Student: A leucine on a target helix, flanked in sequence by an aspartate and an arginine, stands out at this site. The target is a DUF1653 domain-containing protein from Microbacterium, and the design is an 85-residue minibinder.

Target: MGLPSGAQGGSHRRREDNMDRVIDPRFESRQVTDDEWLIVDHRYGPNDLRGTVACVYRVEDGVVDVVWLRDLPLAGCYQTVFDVLEDIRRFYVHEEHKHLHAV

Starting design: MREMLREIATGKLTMPQLIKATFDLLLVIQEKIDAGKRELKPEMMSILKSLRSYLKADPEIRNNSDIQIALEFIENLIGRVRAMN

Computed backbone of the complex, before any changes:
């Protein structure tokens, strides 16, 4: 993984991508336990700590808490891990547009 | 780096705080390795081994899945520090 298992390169249930090329699925949630996910950034290799974005924990149905490993100005609580991913993706799309228009 | 280890080792951090502080320290060490800071090799090794021992000492800490991920990064970083010229 980036450890050898950080990529979970042999993980049985994961497949790298079988979605027919969603171009650049930069951010991915990897389920670590029944109630925990790690958000990774695929722009970094599996042994690169910069690729660890957040730990996400289910605290009850419809509520997840976030421990941000990357300093992002985003919320600390969401309804689902997919909402966390969506917010991260939205943040980086917005930052990219801001960079292009601000000189 | 040592101040960050000291804060981790107080036993006062909640699990989320411990996870954040651990990954922060590992990132700093990774940055020093990437920058080729060979003069820091003994300090980085000492800190990595101490952090590993601390994280492994308490079953509730070492059995946490994010701590296990951090421990894997620690082993990788130890190998990288040993390989520094």
């Amino acid at each position: 993984m980036g450890l050898p298992s950080g990529a979970q390169g042999g993980s049985h249930r994961r497949r790298e991508d079988n979605m027919d090329r969603v171009i650049d699925p930069r951010f991915e949630s990897r389920q670590v336990t029944d109630d925990e996910w790690l958000i990774v950034d695929h722009r970094y290799g599996p042994n690169d700590l910069r690729g660890t974005v957040a730990c996400v924990y289910r605290v009850e149905d419809g509520v997840v808490d976030v421990v941000w490993l990357r300093d992002l100005p985003l919320a600390g609580c969401y309804q689902t891990v997919f909402d966390v991913l969506e917010d991260i993706r939205r943040f980086y799309v917005h930052e990219e547009h801001k960079h292009l228009h601000a000189v | 780096m040592r101040e960050m280890l000291r804060e981790i080792a107080t036993g006062k951090l909640t699990m989320p705080q411990l996870i954040k502080a651990t990954f922060d320290l590992l990132l700093v060490i990774q940055e020093k390795i990437d920058a080729g800071k060979r003069e820091l090799k003994p300090e980085m090794m000492s800190i990595l081994k101490s952090l590993r021992s601390y994280l492994k000492a308490d079953p509730e800490i070492r059995n946490n899945s994010d701590i296990q991920i951090a421990l894997e990064f620690i082993e990788n970083l130890i190998g990288r520090v040993r390989a520094m010229n």

How do they meet?

Tutor: That leucine is the target's Leu49, and the binder surrounds it with Phe23, Leu26 and Gln30 from helix 2 and Phe73 from helix 5. Helix 5 also lies against the target's strands. All structures and outcomes here are computed predictions, untested by experiment.

Student: What does serine 65 to glycine, in the binder's helix 5, do?

Tutor: Predicted affinity is higher. Serine rests against the target's Val32, whereas glycine makes a backbone hydrogen bond to the target's Glu36. Losing the side chain may let the backbone approach more closely. This variant becomes the parent sequence, on which further mutations are made.

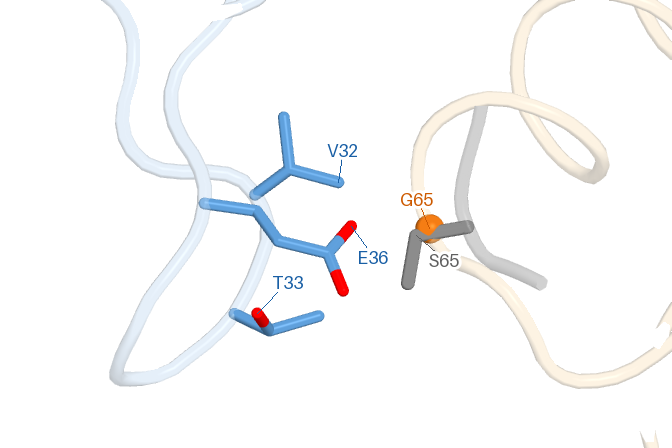
Serine 65 to glycine near target Val32, Thr33 and Glu36, with the old side chain gray, the new residue orange and the target's residues blue. Throughout, dashed lines are the polar contacts of just the one model drawn; the description keeps to bonds found in a majority of the models.

Student: And asparagine 76 to glutamate, further along that helix?

Tutor: This is expected to be a weaker binder, so Asn76 stays. Both side chains lie against the target's loop residue Asn47, and the contacts don't explain the difference.

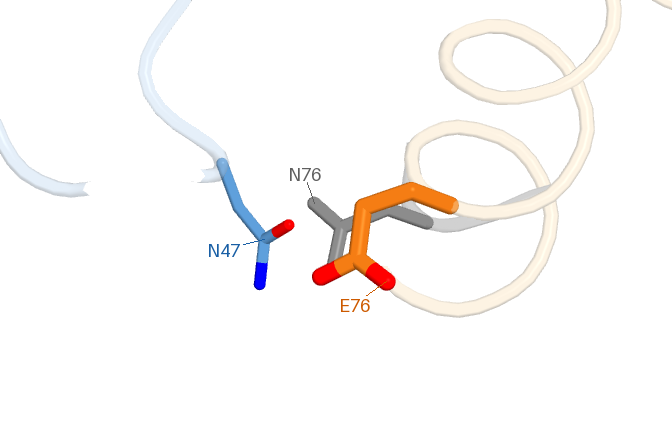
Asparagine 76 to glutamate beside target Asn47.

Student: What about phenylalanine 23 to glutamine, aspartate 66 to isoleucine, isoleucine 69 to tyrosine and phenylalanine 73 to leucine together?

Tutor: Predicted affinity is far lower. Position 23 loses the target's Leu49 and Thr52, position 73 loses Asn47 and Thr52, and position 69 loses Val32. Ile66 settles against the strands and new contacts appear elsewhere, without compensating. Removing the rings around Leu49 is a plausible cause, but these mutations can't be judged separately.

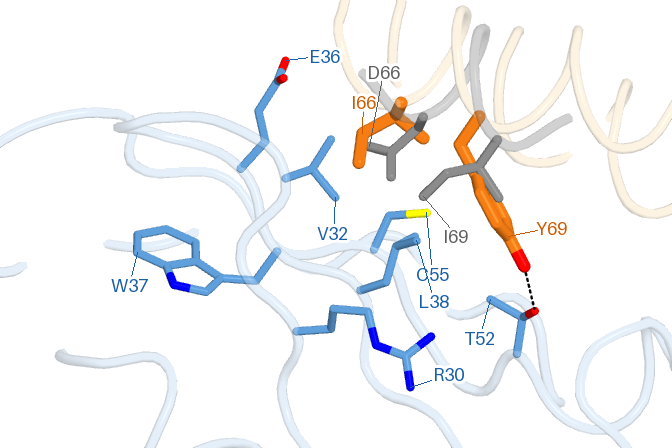
Aspartate 66 to isoleucine and isoleucine 69 to tyrosine among target Val32, Glu36, Leu38 and Cys55.

Student: How does phenylalanine 73 to alanine fare alone?

Tutor: It lowers predicted affinity. The ring covers the target's Asn47, Leu49 and Thr52, while alanine only grazes Leu49. The binder's Phe23 also loses Thr52 and its Leu26 loses Leu49, suggesting that the ring steadies the surrounding cluster.

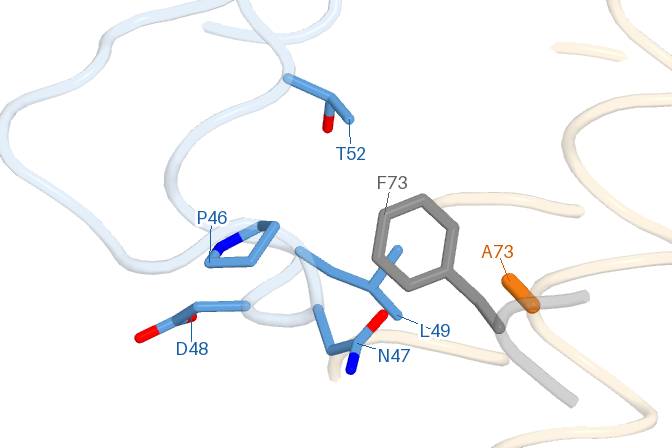
Phenylalanine 73 to alanine with target Asn47, Leu49 and Thr52.

Student: Suppose helix 2 takes isoleucine 19 to leucine, phenylalanine 23 to methionine, leucine 27 to asparagine and glutamine 30 to aspartate.

Tutor: A much weaker binder is expected, with no reliable placement on the target. In the parent sequence, Ile19 touches the target's Tyr57, the other three touch Leu49, and Gln30 hydrogen-bonds to Asp48. An aspartate at 30 might repel Asp48, though any of the mutations could contribute.

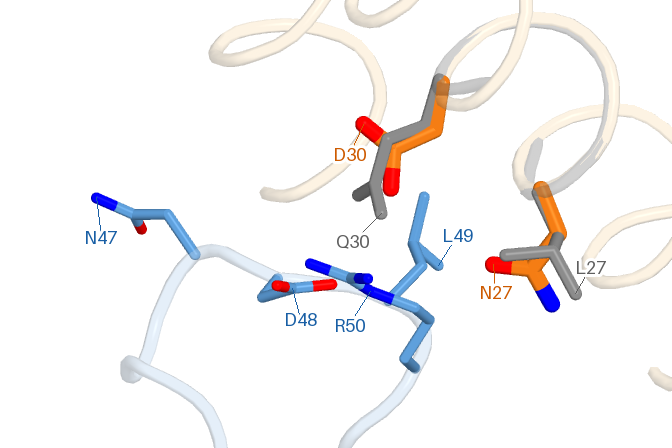
Glutamine 30 to aspartate and leucine 27 to asparagine, laid onto the earlier design's pose, near target Asp48, Leu49 and Arg50.

Student: What of lysine 20 to arginine, phenylalanine 23 to asparagine, aspartate 66 to glutamate and leucine 77 to valine?

Tutor: Predicted affinity is much lower, and the complex is too uncertain to read new contacts from. Positions 20 and 66 keep their charges, and the binder's Leu77 has little contact to lose. Putting a small polar group where Phe23 meets the target's leucines looks most disruptive, but that is an inference.

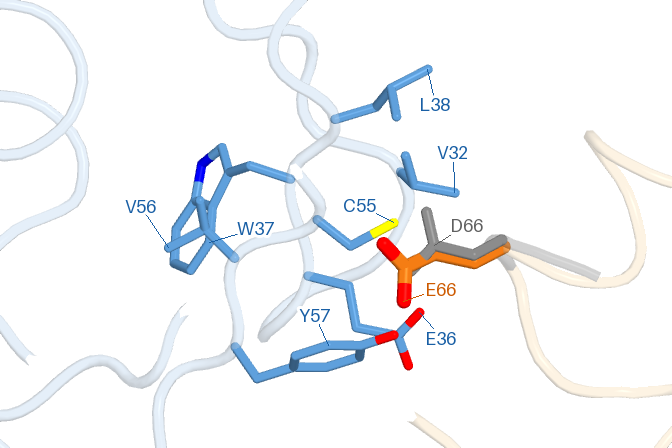
Aspartate 66 to glutamate, superposed on the earlier design's pose, near target Glu36, Cys55 and Tyr57.

Student: And just lysine 20 to methionine?

Tutor: That is expected to be a far weaker binder. In the parent sequence, Lys20 donates a hydrogen bond from helix 2 to the backbone of the target's Trp68. Methionine has similar reach but no donor, and the variant has no dependable docking position.

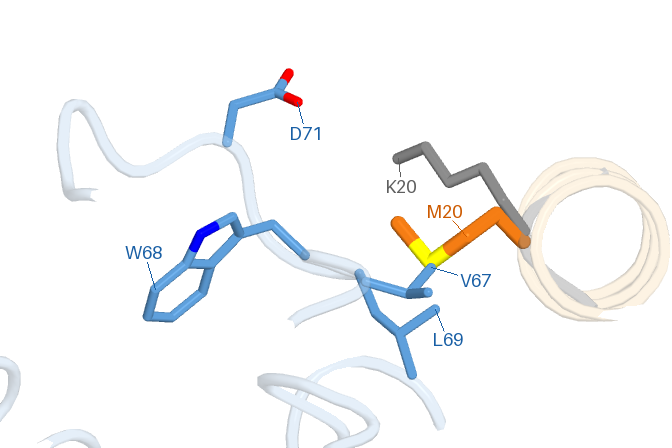
Lysine 20 to methionine, laid onto the earlier design's pose, beside target Val67, Trp68 and Leu69.

Student: What happens with lysine 20 to asparagine?

Tutor: Again predicted affinity is far lower, and the arrangement is uncertain. Asparagine can donate a hydrogen bond but may be too short to reach that backbone. Together, these variants suggest that both lysine's length and its charged tip matter.

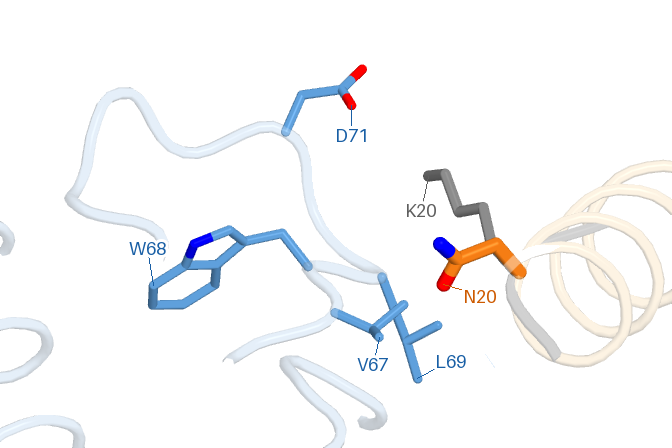
Lysine 20 to asparagine, laid onto the earlier design's pose, near target Val67, Trp68 and Leu69.

Student: How about leucine 27 to phenylalanine, also in helix 2?

Tutor: The prediction is a much weaker binder. Leu27 sits against the target's Leu49, and with phenylalanine no trustworthy complex emerges. The ring may be awkward to accommodate there, though no new contacts confirm it. The parent sequence still carries only Gly65.

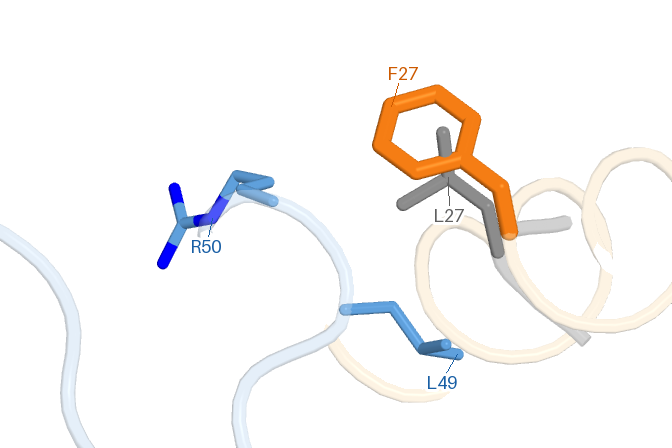
Leucine 27 to phenylalanine with target Leu49 and Arg50.

Student: What comes of alanine 9 to glutamate, aspartate 34 to glutamate, leucine 55 to histidine and asparagine 76 to histidine?

Tutor: Predicted affinity is higher, and all four enter the parent sequence. Unlike Asp34, Glu34 in helix 2 forms a salt bridge with the target's Arg50, although it also nears the like-charged Asp48. His76 touches the target's Asn47 as asparagine does. Binder positions 9 and 55, in helices 1 and 3, make no lasting contact before or after. The salt bridge is a candidate explanation, but this variant doesn't isolate it.

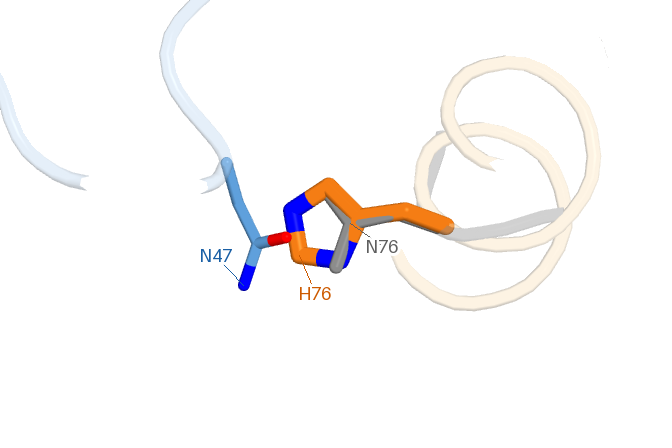
Asparagine 76 to histidine beside target Asn47.

Student: Then what does reverting glutamate 34 to aspartate do?

Tutor: It gives lower predicted affinity, so Glu34 stays. The salt bridge disappears, although the binder's Leu27 now touches the target's Arg50. Glutamate's extra methylene seems to supply useful reach in this background.

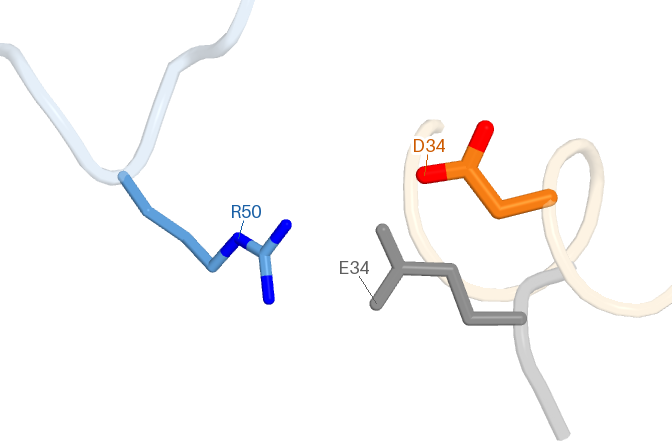
Glutamate 34 to aspartate near target Arg50.

Student: And aspartate 66 to phenylalanine, in helix 5?

Tutor: This variant is expected to be a stronger binder and becomes the parent sequence. Aspartate touches the target's Cys55 but puts a negative charge near Glu36. Phenylalanine spreads across Glu36, Trp37, Cys55 and Tyr57 on the target's strands, probably relieving repulsion while burying more surface.

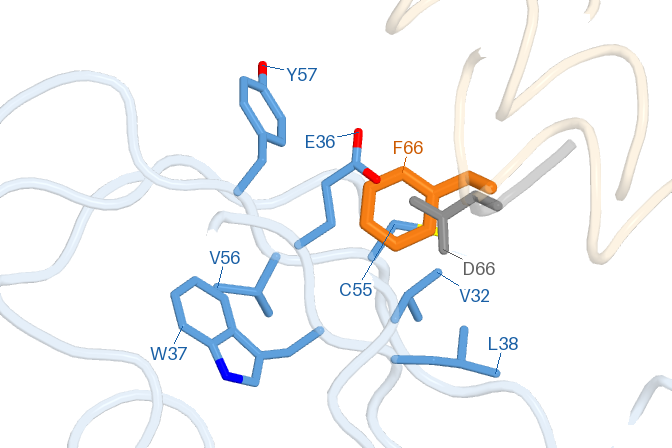
Aspartate 66 to phenylalanine among target Glu36, Trp37, Cys55 and Tyr57.

Student: What about leucine 26 to glutamine, glutamine 30 to phenylalanine, glutamate 34 to alanine and phenylalanine 66 to glycine?

Tutor: Predicted affinity is far lower, with no credible bound arrangement. The mutations replace a nonpolar partner of the target's Leu49, the amide that bonds to Asp48, the charge paired with Arg50 and the ring over the strands. Their shares of the loss can't be separated.

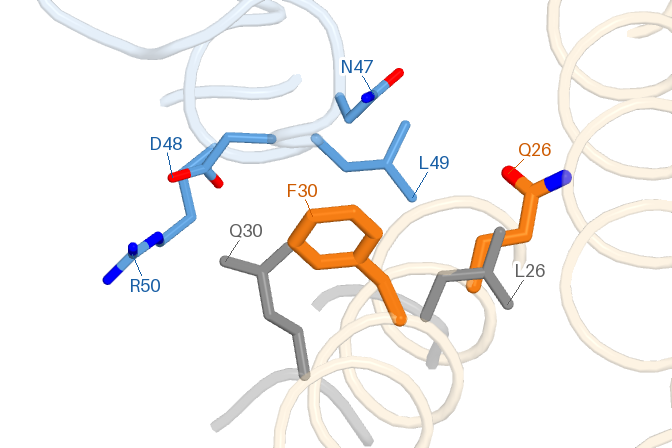
Glutamine 30 to phenylalanine and leucine 26 to glutamine near target Asp48, Leu49 and Arg50.

Student: How does phenylalanine 23 to threonine do by itself?

Tutor: A far weaker binder is expected. Phenylalanine spans the target's Leu49, Thr52 and Leu69, while threonine reaches only Leu69. The binder's Gln30, Gly65 and Ile69 lose contacts too, so this ring appears to help seat both helices.

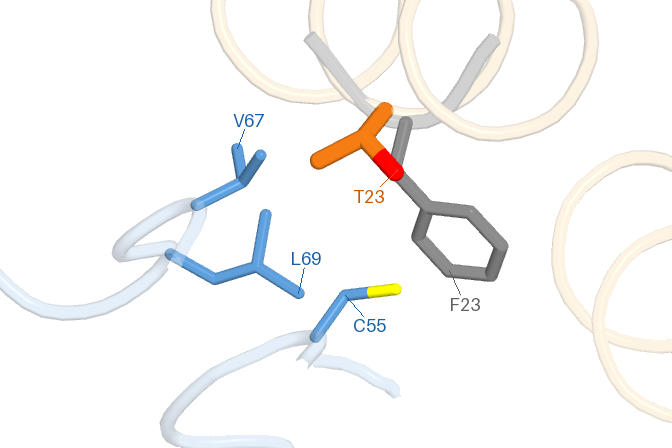
Phenylalanine 23 to threonine, with the old binder laid onto the new pose, near target Cys55, Val67 and Leu69.

Student: Consider leucine 27 to phenylalanine, phenylalanine 66 to tyrosine, isoleucine 69 to leucine and phenylalanine 73 to histidine.

Tutor: Together they make predicted affinity much lower. Tyr66 hydrogen-bonds to the target's backbone at Trp37 and Val56, Phe27 meets the target's Arg50, and position 69 keeps its partners. However, His73 loses the target's Asn47 and Thr52, Leu26 leaves Leu49, and Gly65 loses its hydrogen bond. No single mutation can be blamed, but new hydrogen bonds evidently needn't improve the whole interface.

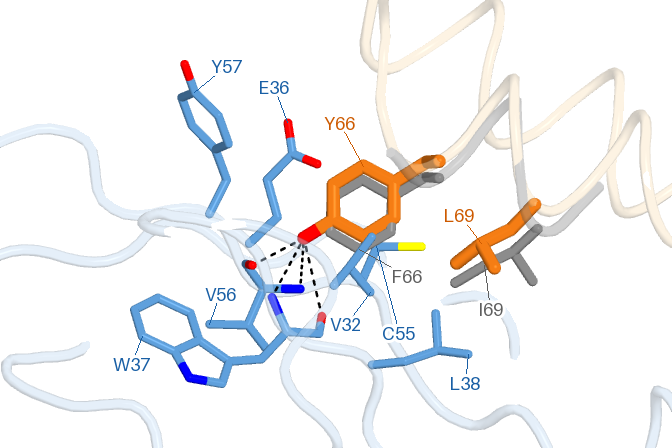
Phenylalanine 66 to tyrosine and isoleucine 69 to leucine with target Val32, Trp37, Leu38 and Val56.

Student: And leucine 26 to phenylalanine?

Tutor: It is expected to be a much weaker binder. Leucine fits against the target's Leu49, which the larger ring merely brushes. The binder's Gln30 loses its packing against Asp48 and its Phe73 loses Thr52, although its Phe66 gains Leu38. Extra bulk may distort a close fit.

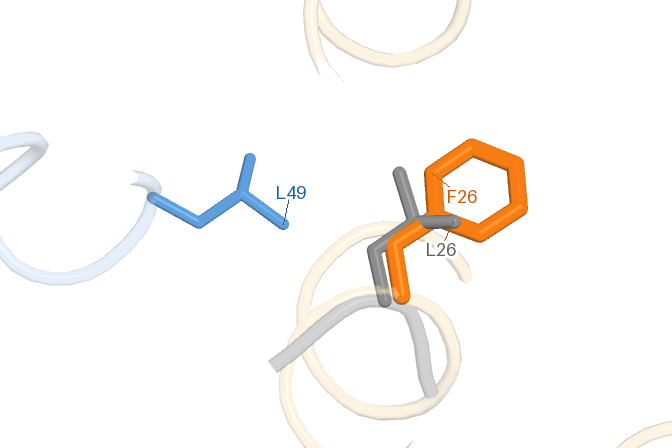
Leucine 26 to phenylalanine beside target Leu49.

Student: What does glutamate 34 to tyrosine do?

Tutor: Predicted affinity is about the same, and the parent sequence keeps Glu34. Tyrosine gives up the salt bridge, but it leans on the target's Arg50 and hydrogen-bonds to Asp48 without bringing a like charge close. Those effects may roughly cancel.

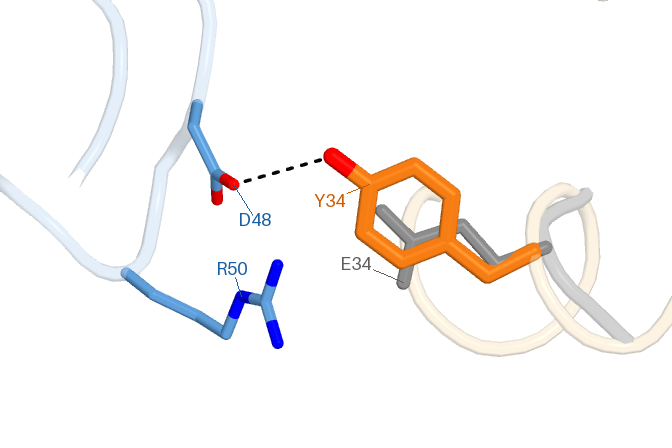
Glutamate 34 to tyrosine with target Asp48 and Arg50.

Student: How about lysine 20 to glutamine, phenylalanine 23 to leucine, glutamine 30 to asparagine and isoleucine 69 to leucine?

Tutor: Predicted affinity is far lower, and the binder's placement is unresolved. In this parent sequence Lys20 only skims the target, while Ile69 rests on the target's Val32 and Leu38. Smaller residues at 23 and 30 might fall short of the Leu49 region, but the cause isn't isolated.

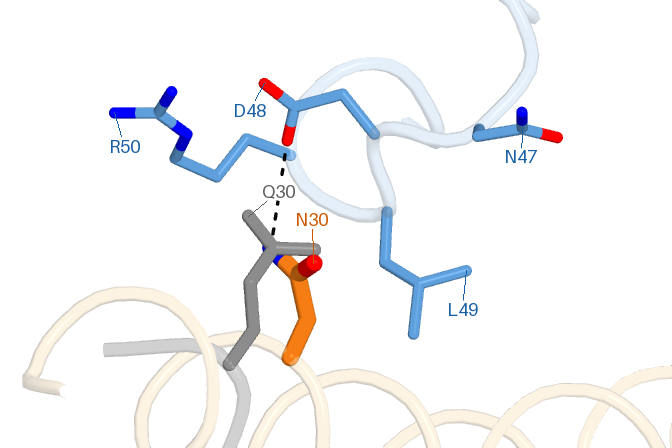
Glutamine 30 to asparagine near target Asn47, Asp48, Leu49 and Arg50.

Student: And glutamate 34 to aspartate, now with Phe66 present?

Tutor: Predicted affinity is essentially unchanged, and Glu34 is retained. Aspartate again loses the salt bridge to the target's Arg50, so the contacts don't explain why the earlier penalty is absent. Perhaps the bridge matters less once Phe66 covers the strands.

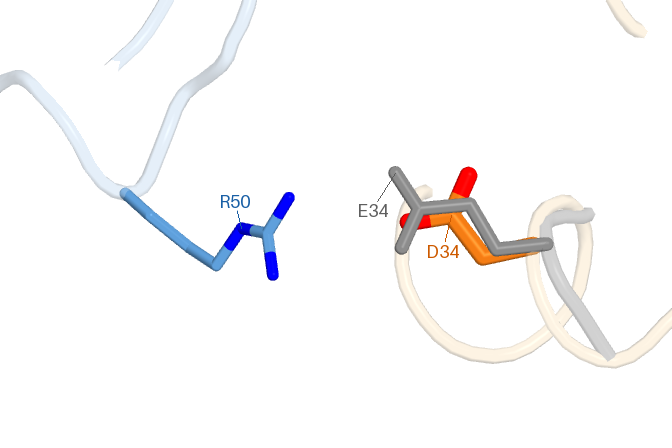
Glutamate 34 to aspartate beside target Arg50.

Student: Which design is best overall?

Tutor: The current parent sequence: MREMLREIETGKLTMPQLIKATFDLLLVIQEKIEAGKRELKPEMMSILKSLRSYHKADPEIRNNGFIQIALEFIEHLIGRVRAMN

It carries alanine 9 to glutamate, aspartate 34 to glutamate, leucine 55 to histidine, serine 65 to glycine, aspartate 66 to phenylalanine and asparagine 76 to histidine. It is expected to be a far stronger binder than the starting design, and its interface is predicted with confidence.

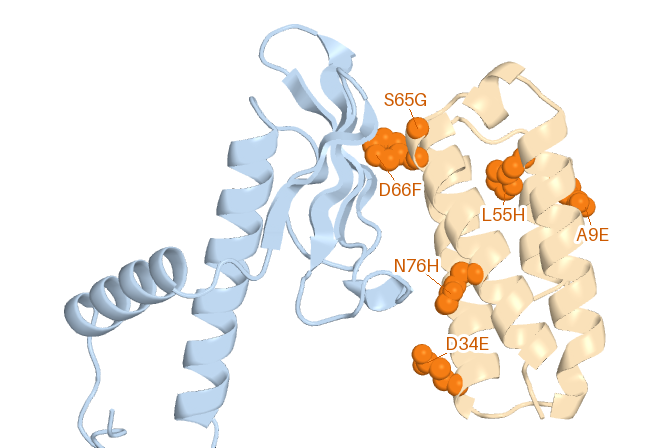
The whole final complex, with the target pale blue, the binder pale orange and side chains that differ from the start as orange spheres.

Student: So what does this target want from a binder?

Tutor: The predictions favor a closely fitted nonpolar cluster around the target's Leu49, made of phenylalanines at binder positions 23 and 73 and leucines at 26 and 27. The binder's Gln30 adds hydrogen bonds to Asp48 and the Leu49 backbone, though it is never varied alone.

Over the target's strands, they favor glycine at binder position 65 and phenylalanine rather than aspartate at 66, with the binder's Ile69 covering Val32 and Leu38. Lysine is preferred at 20, although its contact is light in the final design. Position 34 is more forgiving: glutamate and tyrosine serve similarly, as does aspartate once Phe66 is present.

The predictions argue against trading the rings at 23 or 73 for small side chains, enlarging 26 or 27 to phenylalanine, and placing glutamate at 76. An added aromatic ring pays off over the strands, whereas around Leu49 the existing fit appears to matter more than extra size.